# Residue replacements in a nanobody modelled against S-adenosylmethionine decarboxylase

The target was the S-adenosylmethionine decarboxylase proenzyme from the Parcubacteria group, the precursor of an enzyme of polyamine synthesis. The site consisted mainly of a helix bearing several charged residues and the loop and strand that follow it, with a second helix at its edge.

Target sequence, possibly a single domain of the protein: MHSKRFHNIFDFENRSASIGDREAMRNLVQKIADAVDMKILEGPIIAEGVQSNPGLSALAIIDFSHISIHTFTKYNEALVDVFSCKQYDRGRVLNVVKEALSTPETKIRQQEVWWG

Starting nanobody sequence: EVQLVESGGGLVQPGGSLRLSCTTSTSFFNNYLMGWYRQAPGKQRELVASIASRGFTNYADSMKGRFTISRDNARNTVFLEMNNLTTEDTAVYYCNALDVGLDDQIKSYWGQGTQVTVSS

Modelled complex:
């Protein structure tokens, strides 16, 4: 039996502009980590996009897992990726990210990803 | 169905202040991200401010420092304190309740709007 992989991706169209600085991004990563009951071991590493693809990206290592968030200012999009070898409550994650990234015009797609 | 009732709009001179209120009909007020939006003639509706049940706020850049959003969860009411108003703030202001539930659907409810007019 292979190691278990729990991997959910949340794609936001017409996202909220509320995650506009490094502190807001860091706080969102922390809230996601809390929602999955895991500690941040490293990061988040936060970087700004290049001139042709502006936005903020964050990447964190959590216990047996990672969290990544990418915002795309040009298209008001966001991508949230939560991977873990330990099961977590997708609904709790979705609640946190909807609160941070949603407007009335937002559309969300989520996918559970299996690989290996 | 969530019903929202705005109040507090009106005519005000530049530099003046207004306080908007929005009361909701839901017994599940804590499940909603509450927000104020505005729409000036010929423009798209834009976020002014939003506030989560846990108190996290978000402001459009142009409103920071002048506007304050707050909520009273016991009374199912959200407020917008608007200070140092200018003619650029003239718009219809709408209350919105956005359901932050556990699914991937965005479901929200709008109030009828309240007119704010800033004119000398």
């Amino acid at each position: 039996m292979h190691s278990k992989r729990f991997h959910n991706i949340f794609d936001f169209e017409n996202r909220s502009a509320s995650i506009g600085d490094r502190e807001a991004m860091r706080n969102l990563v922390q809230k996601i980590a809390d929602a999955v009951d895991m500690k941040i071991l490293e990061g988040p590493i936060i970087a700004e996009g290049v001139q042709s693809n502006p936005g903020l990206s964050a990447l964190a290592i959590i216990d047996f897992s990672h969290i990544s968030i990418h915002t795309f200012t040009k298209y008001n999009e966001a991508l949230v990726d939560v991977f873990s070898c330990k099961q977590y409550d997708r609904g709790r994650v979705l609640n946190v990210v909807k609160e941070a990234l949603s407007t009335p015009e937002t559309k969300i797609r989520q996918q559970e990803v299996w690989w290996g | 169905e969530v019903q929202l009732v705005e109040s507090g709009g009106g005519l005000v001179q530049p530099g003046g202040s207004l306080r908007l209120s929005c009361t909701t009909s839901t017994s599940f007020f804590n499940n909603y991200l509450m927000g104020w939006y505005r729409q000036a003639p010929g423009k798209q509706r834009e976020l002014v401010a939003s506030i989560a049940s846990r108190g996290f706020t978000n402001y459009a850049d142009s409103m920071k420092g002048r506007f304050t959003i707050s909520r009273d969860n016991a009374r199912n009411t959200v407020f917008l304190e608007m200070n140092n108003l200018t003619t650029e703030d003239t718009a219809v202001y709408y209350c919105n309740a956005l359901d932050v539930g556990l699914d991937d659907q965005i479901k929200s409810y709008w109030g009828q709007g309240t007119q704010v007019t800033v004119s000398s």

All structures and binding outcomes described here were predicted by computation rather than measured. Numbering is sequential along each chain and follows no antibody scheme. Residues belong to the nanobody unless identified as the target's.

In the starting model, the third complementarity-determining region (CDR3) formed backbone hydrogen bonds with target Lys98, to which Asp103 added a salt bridge. Leu98 and Ile106 joined framework residues Tyr37 and Trp110 around target Pro104, while Arg54 of CDR2 paired with target Glu99. Each trial modified the current lead, meaning the best design so far, and was compared with it.

## 1. Positions 30, 101 and 104

Changing Asn30 to Arg, Gly101 to Ser and Asp104 to Thr was predicted to boost binding. Position 30, in CDR1, had no stable target contact before or after. In CDR3, Ser101 lost the glycine's backbone hydrogen bond to target Lys98, and Thr104 preserved the packing against target Ile108.

Nearby, Asp103 gained a salt bridge to target Arg90, and the Val100 backbone hydrogen bond moved from target Asn95 to target Lys98. Asn58 lost its bond to target Ser16, and Leu102 left target Gly91. The loop may have settled more favorably, although no single replacement could be credited. All three were carried forward.

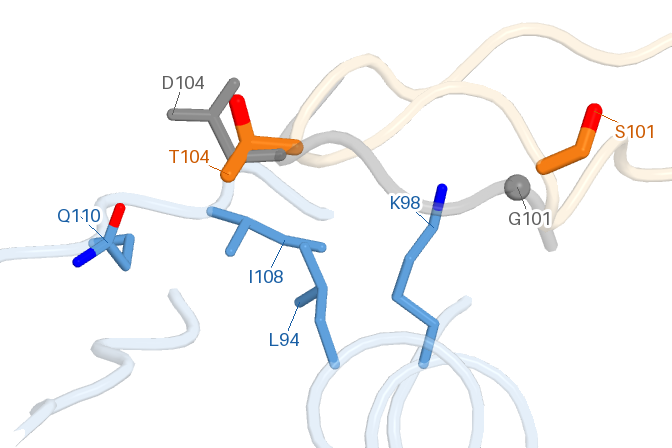
Asp104 to Thr and Gly101 to Ser near target Lys98 and Ile108, with old side chains in gray, new ones in orange and target residues in blue. Here and below, any dashes link polar atoms that lie close in one sampled model; the text goes by what most predictions agree on, which may be fewer bonds.

## 2. Positions 56, 103 and 104

Phe56 to Ile, Asp103 to Glu and Thr104 to Asp were together predicted to diminish binding greatly, and the current lead was retained. Phe56, in CDR2, had rested against target Lys31 and Ala100, Asp103 had paired with target Arg90, and Thr104 had met target Ile108. The variant could not be placed reliably, so the lost aromatic ring, longer acid and added charge all remained possible causes.

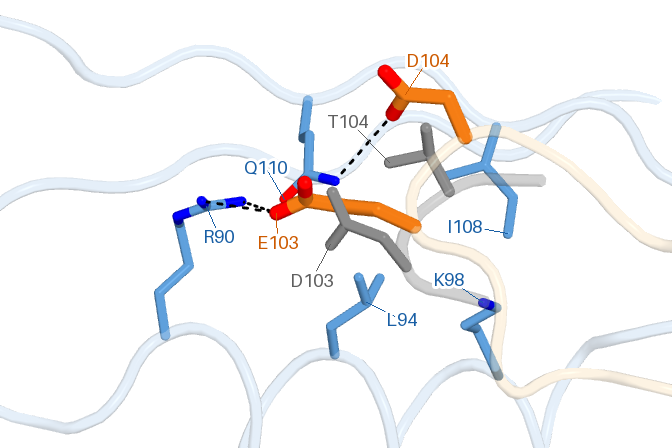
Asp103 to Glu and Thr104 to Asp, with target Arg90, Lys98 and Ile108.

## 3. Positions 59, 98 and 103

Combining Tyr59 to Asp, Leu98 to Pro and Asp103 to Tyr sharply diminished predicted binding, and the set was discarded. No dependable complex emerged. Tyr59 of CDR2 had only grazed target Ser18, whereas Leu98 had covered target Ser102, Thr103 and Pro104. Proline could have distorted the base of CDR3, and tyrosine could not reproduce the salt bridge to target Arg90, but these effects were not separated.

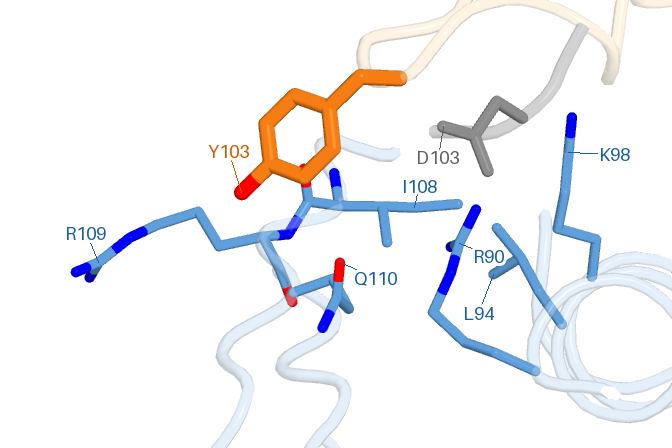
Asp103 to Tyr laid onto the earlier design's pose, beside target Arg90, Leu94 and Lys98.

## 4. Position 108

The single replacement Ser108 to Asp was predicted to diminish binding severely and was not kept. This serine, late in CDR3, had lightly touched target Pro104, and the variant had no trustworthy pose. A carboxylate may have been poorly suited to the neighborhood of that nonpolar ring and the acidic target Glu105.

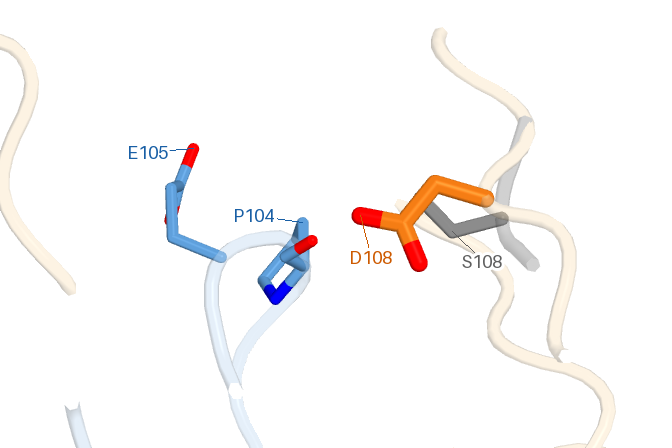
Ser108 to Asp superimposed on the earlier design's pose, with target Pro104 and Glu105.

## 5. Positions 33, 96 and 100

With Leu33 to His, Asn96 to Tyr and Val100 to Tyr, predicted binding was greatly diminished, leaving the current lead unchanged. Leu33 of CDR1 had skimmed target Lys98, Glu99 and Ser102, and Asn96 of CDR3 had brushed target Pro104. Val100 had bonded through backbone to target Lys98 and lain against target Glu99. The new rings may have crowded this region, although no reliable pose was available to show it.

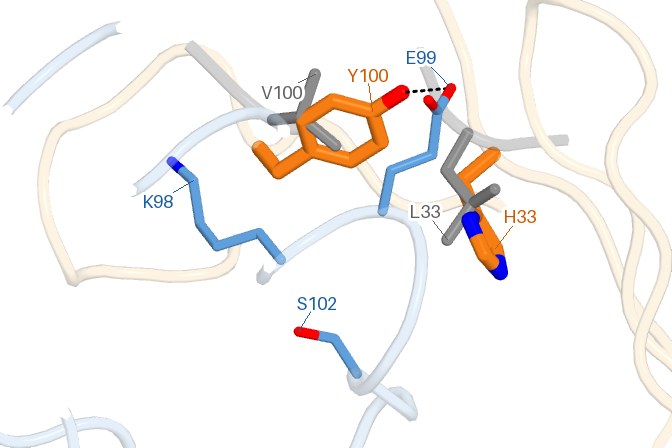
Val100 to Tyr and Leu33 to His, near target Lys98, Glu99 and Ser102.

## 6. Position 108

Ser108 to Trp was predicted to diminish binding by a wide margin and was rejected. Where serine had scarcely reached target Pro104, tryptophan covered target Ser102 through Pro104 and hydrogen-bonded to the backbone of target Thr103. Val100 also gained contact with target Asn95. However, Leu98 lost target Ser102 and Thr103, and Asn58 lost target Ser18. The indole appeared to have won its contacts at the expense of existing packing.

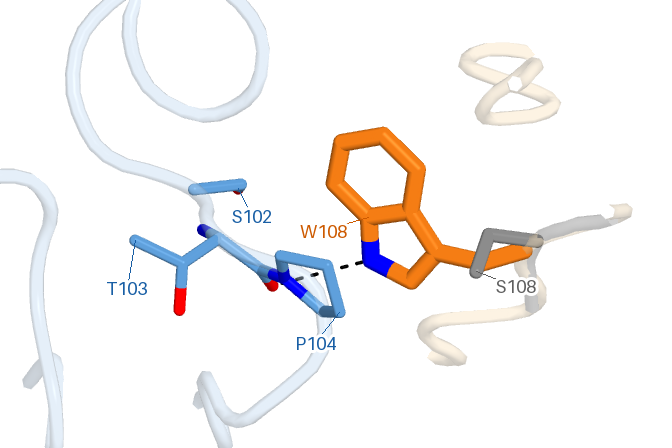
Ser108 to Trp beside target Ser102, Thr103 and Pro104.

## 7. Positions 59, 103 and 104

This trial introduced Tyr59 to Val, Asp103 to Ile and Thr104 to Phe, which strongly diminished predicted binding and were dropped. The original residues had touched target Ser18 faintly, paired with target Arg90 and packed against target Ile108, respectively. The variant's placement was uncertain. Loss of the acid was a plausible cause, though the other replacements may have contributed.

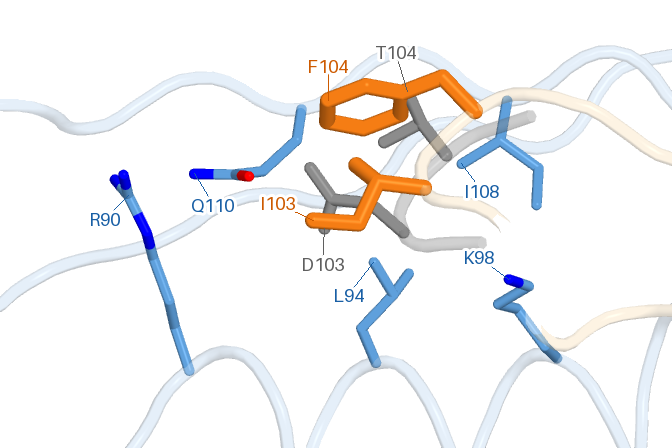
Asp103 to Ile and Thr104 to Phe, with target Arg90, Leu94 and Ile108.

## 8. Positions 54, 102 and 106

Arg54 to Asp, Leu102 to Asp and Ile106 to Met were predicted to diminish binding, so the current lead stood. Arg54 had only brushed target Val96 and Glu99 in that design. Asp54 formed a salt bridge with target Lys31 but sat near the like charge of target Glu99. Position 102 stayed marginal, and Met106 exchanged target Pro104 for target Lys98 and Ser102.

Elsewhere, Phe56 gained target Asn27, Thr104 left target Ile108, and Asp103 lost its backbone bond while switching its salt bridge from target Arg90 to target Lys98. Either repulsion or the CDR3 rearrangement could have outweighed the gains.

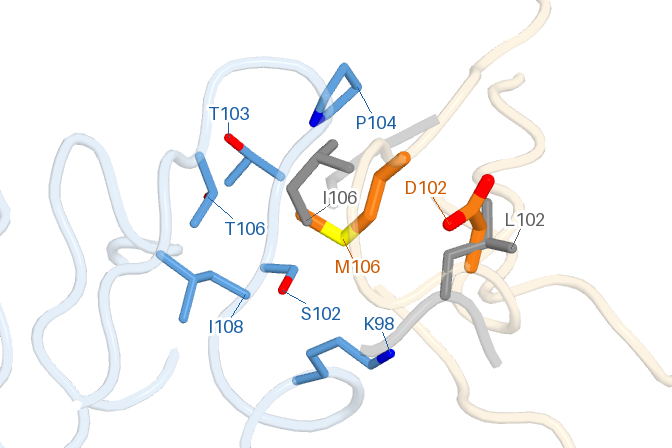
Ile106 to Met and Leu102 to Asp, with target Lys98, Ser102, Pro104 and Ile108.

## 9. Position 33

On its own, Leu33 to Tyr greatly diminished predicted binding and was set aside. Leucine had made only glancing contact with target Lys98, Glu99 and Ser102, yet tyrosine left no credible pose. This suggested that a lightly engaged position could still lack room for an aromatic ring.

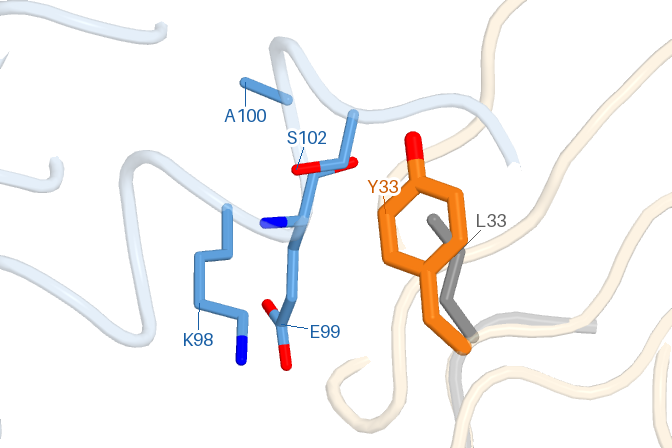
Leu33 to Tyr overlaid on the earlier design's pose, near target Lys98, Glu99 and Ser102.

## 10. Position 57

Thr57 to Ile was predicted to boost binding and became part of the current lead. Neither residue at this CDR2 position contacted the target consistently, but Arg54 gained a salt bridge with target Glu99. Isoleucine keeps threonine's branched shape without its hydroxyl, and it may have acted indirectly by favoring a loop conformation that aligned the two charges.

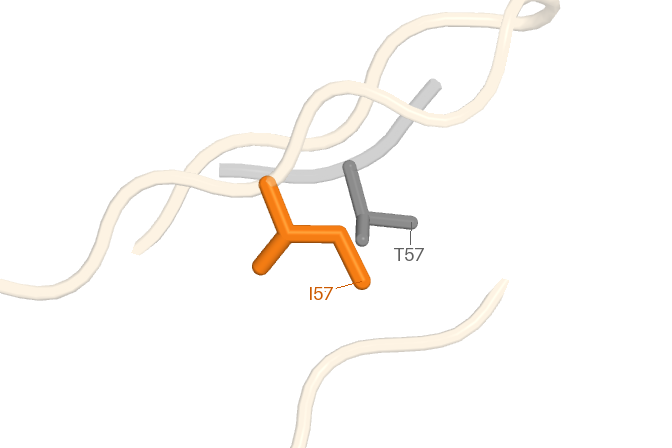
Thr57 to Ile, with no target residue near enough to be drawn.

## 11. Positions 30, 98 and 100

After Arg30 to Phe, Leu98 to Ile and Val100 to Tyr, predicted binding was steeply diminished, and none was retained. Arg30 had just reached target Glu99, Leu98 had lined the target loop at Pro104, and Val100 had engaged target Lys98 and Glu99. Without a reliable complex the cause remained unresolved, although the recurrence of Tyr100 from trial 5 suggested excess bulk.

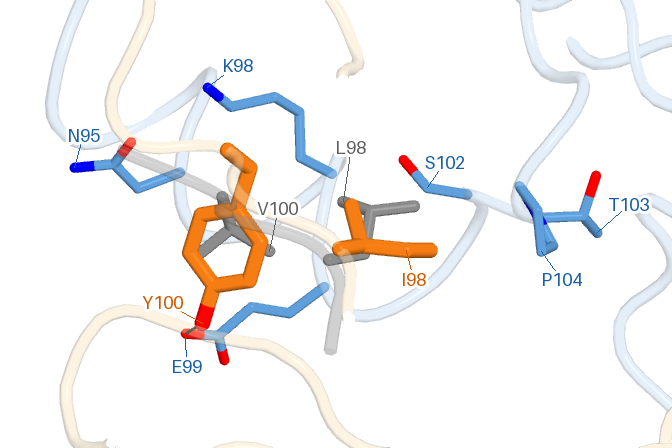
Val100 to Tyr and Leu98 to Ile, with target Lys98, Glu99 and Pro104.

## 12. Position 100

Val100 to Ile was predicted to diminish binding and was not adopted. Isoleucine preserved valine's contacts with target Lys98 and Glu99, and Ser108 gained packing against target Pro104. However, Asp99 and Gln105 lost their backbone hydrogen bonds to target Lys98, and Asp103 left target Leu94. One extra carbon may have been enough to shift the surrounding loop.

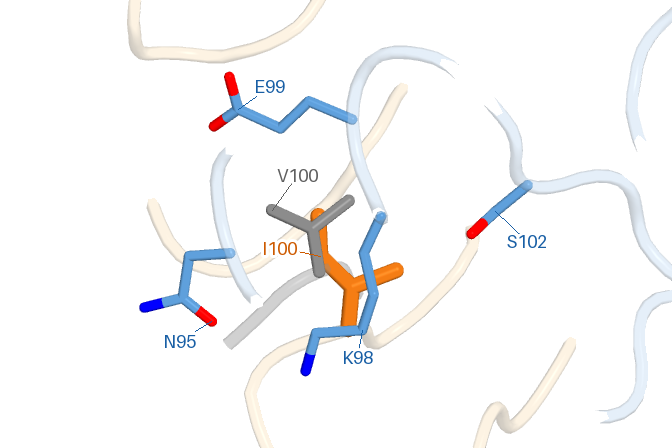
Val100 to Ile among target Asn95, Lys98, Glu99 and Ser102.

## 13. Positions 33, 100 and 106

Leu33 to Ile, Val100 to Ile and Ile106 to Leu left predicted binding essentially unchanged, and the current lead was kept. Position 33 moved from target Ser102 to target Glu99, and position 100 held its contacts. Leu106 retained target Thr106 and Ile108 but released target Pro104. The contacts lost in trial 12 were lost again, so those losses alone could not explain the outcomes. Leu106 may have compensated, but it was not tested alone.

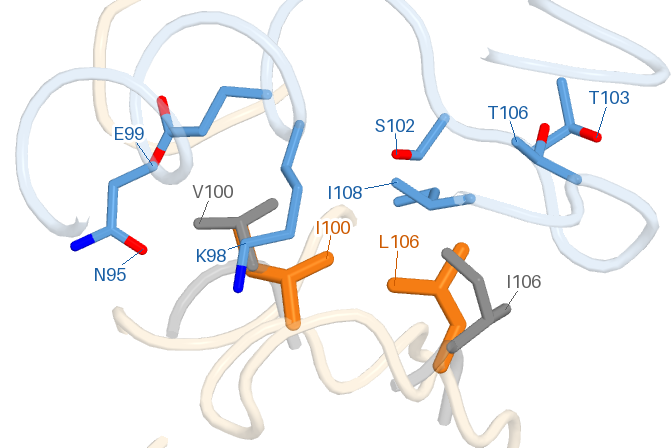
Ile106 to Leu and Val100 to Ile, with target Lys98, Glu99, Thr106 and Ile108.

## 14. Position 33

Made singly, Leu33 to Ile diminished predicted binding, so leucine stayed. Packing again moved from target Ser102 to target Glu99, while Arg54 gained target Asn95. Asp99 and Gln105 lost their bonds to target Lys98, and Asp103 lost target Leu94. Branching closer to the backbone may have disturbed the neighboring CDR3.

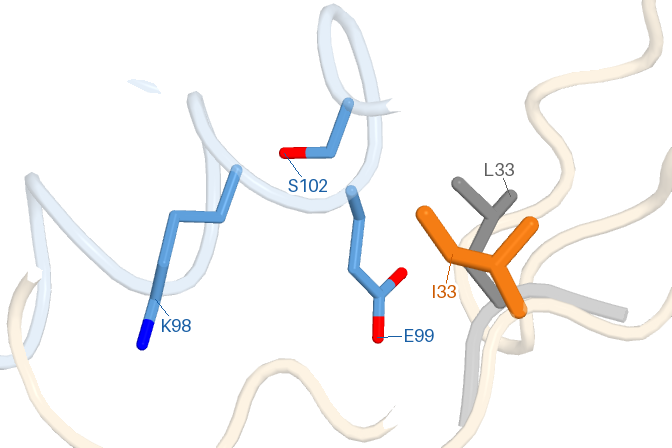
Leu33 to Ile beside target Lys98, Glu99 and Ser102.

## 15. Position 103

Asp103 to Gly was predicted to diminish binding drastically and was discarded. Glycine kept the backbone hydrogen bond to target Lys98 but lost the salt bridge to target Arg90 and the packing against target Leu94. Asp99 and Gln105 also lost their bonds to target Lys98. At target Pro104, Asn96 and Ser108 gained contact while Ile106 lost it. This trial isolated the importance of Asp103, though both the missing charge and glycine's flexibility could have mattered.

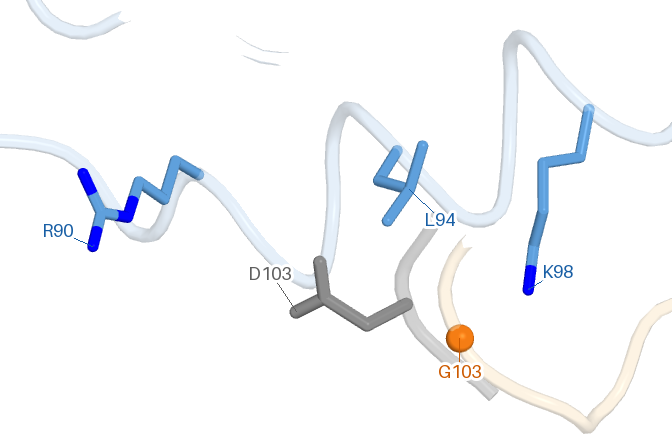
Asp103 to Gly, with target Arg90, Leu94 and Lys98.

## 16. Position 54

Changing Arg54 to Tyr diminished predicted binding, and arginine was retained. It had formed a salt bridge with target Glu99, backbone hydrogen bonds with target Lys31 and Glu99, and packing that included target Val96. Tyrosine merely grazed target Lys31 and Glu99, and Asp103 lost contact with target Leu94. A rigid, neutral ring was apparently a poor substitute for a flexible cation.

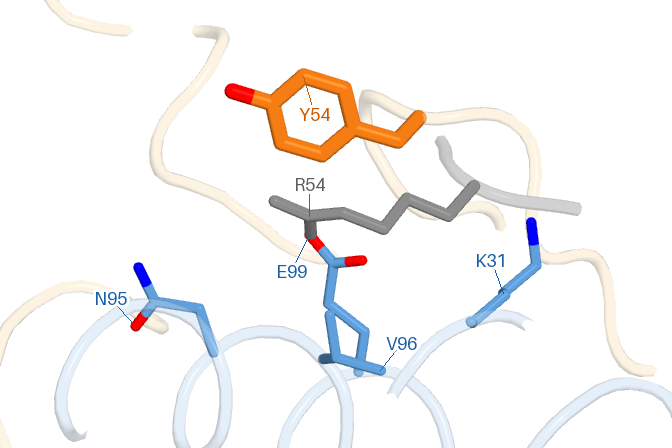
Arg54 to Tyr near target Lys31, Val96 and Glu99.

## 17. Positions 96, 100 and 104

Together, Asn96 to Lys, Val100 to Tyr and Thr104 to Arg were predicted to diminish binding heavily and were rejected. The original residues had bordered target Pro104, engaged target Lys98 and Glu99, and met target Ile108, respectively. No convincing pose was obtained. Besides the bulk of Tyr100, added positive charge may have been unfavorable at a site containing target Arg90 and Lys98.

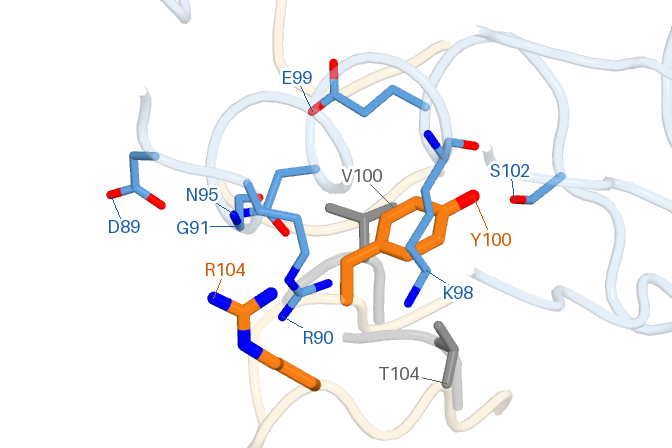
Val100 to Tyr and Thr104 to Arg laid onto the earlier design's pose, with target Arg90, Lys98 and Glu99.

## 18. Position 100

Val100 to Leu was predicted to diminish binding and was not carried forward. Leucine maintained the contacts with target Lys98 and Glu99, but the same contacts of Asp99, Asp103 and Gln105 disappeared as in trial 12. Since both isomers were unfavorable alone, size seemed a likelier cause than branching.

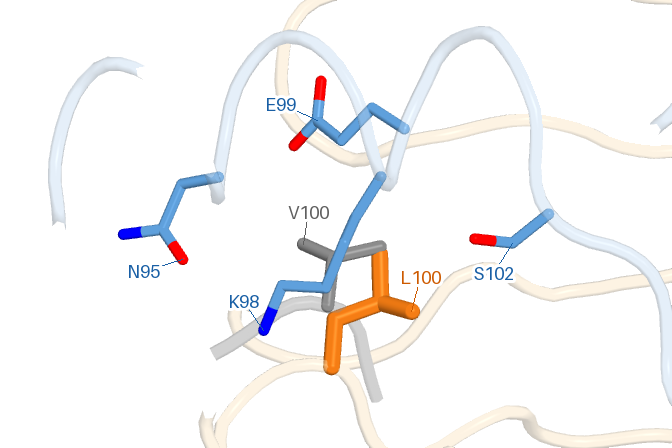
Val100 to Leu among target Asn95, Lys98, Glu99 and Ser102.

## 19. Positions 53, 104 and 106

The combination of Ser53 to Thr, Thr104 to Glu and Ile106 to Val greatly diminished predicted binding, leaving the current lead in place. Ser53 of CDR2 had lightly touched target Glu99, Thr104 had met target Ile108, and Ile106 had spanned target Pro104, Thr106 and Ile108. The variant could not be positioned with confidence. A new charge and a shorter side chain may both have fitted this largely nonpolar patch poorly.

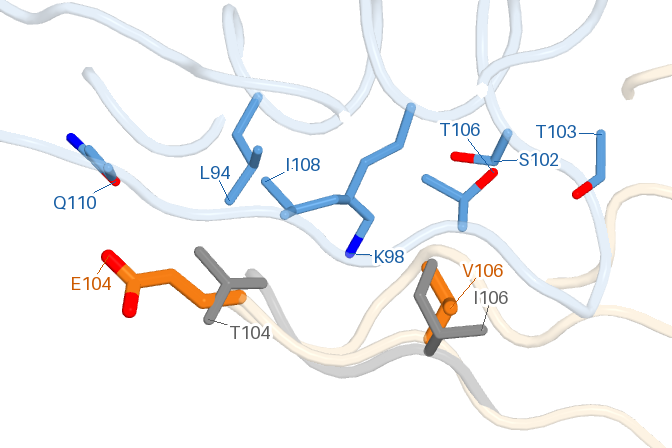
Ile106 to Val and Thr104 to Glu, with target Lys98, Thr106 and Ile108.

## The resulting design

The best design came from trial 10 and carried Asn30 to Arg, Thr57 to Ile, Gly101 to Ser and Asp104 to Thr. Together these were predicted to boost binding greatly over the start, with moderate confidence in the modelled interface.

Final nanobody sequence: EVQLVESGGGLVQPGGSLRLSCTTSTSFFRNYLMGWYRQAPGKQRELVASIASRGFINYADSMKGRFTISRDNARNTVFLEMNNLTTEDTAVYYCNALDVSLDTQIKSYWGQGTQVTVSS

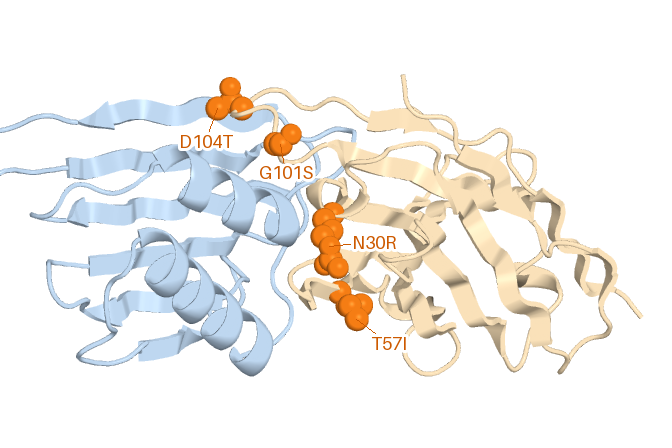
The whole final complex, with the target in pale blue, the nanobody in pale orange and side chains differing from the start as orange spheres.

## What the predictions favored at this site

The predictions favored a CDR3 that gathered backbone hydrogen bonds around target Lys98, flanked by two charge pairs: Asp103 with target Arg90, and Arg54 with target Glu99. Nonpolar packing completed the interface. Leu98, Ile106, Tyr37 and Trp110 surrounded target Pro104, neutral Thr104 met target Ile108, and Phe56 lay against target Leu28, Lys31 and Ala100, although none of these nanobody positions was varied alone. Away from direct contact, isoleucine was preferred to threonine at position 57.

The predictions also favored keeping leucine at position 33, compact valine at 100 and small, neutral serine at 108. They weighed against removing the charges at 54 and 103, enlarging the side chains at 33 and 100, and placing an acid or a bulky ring at 108, even when the new side chain made additional contacts.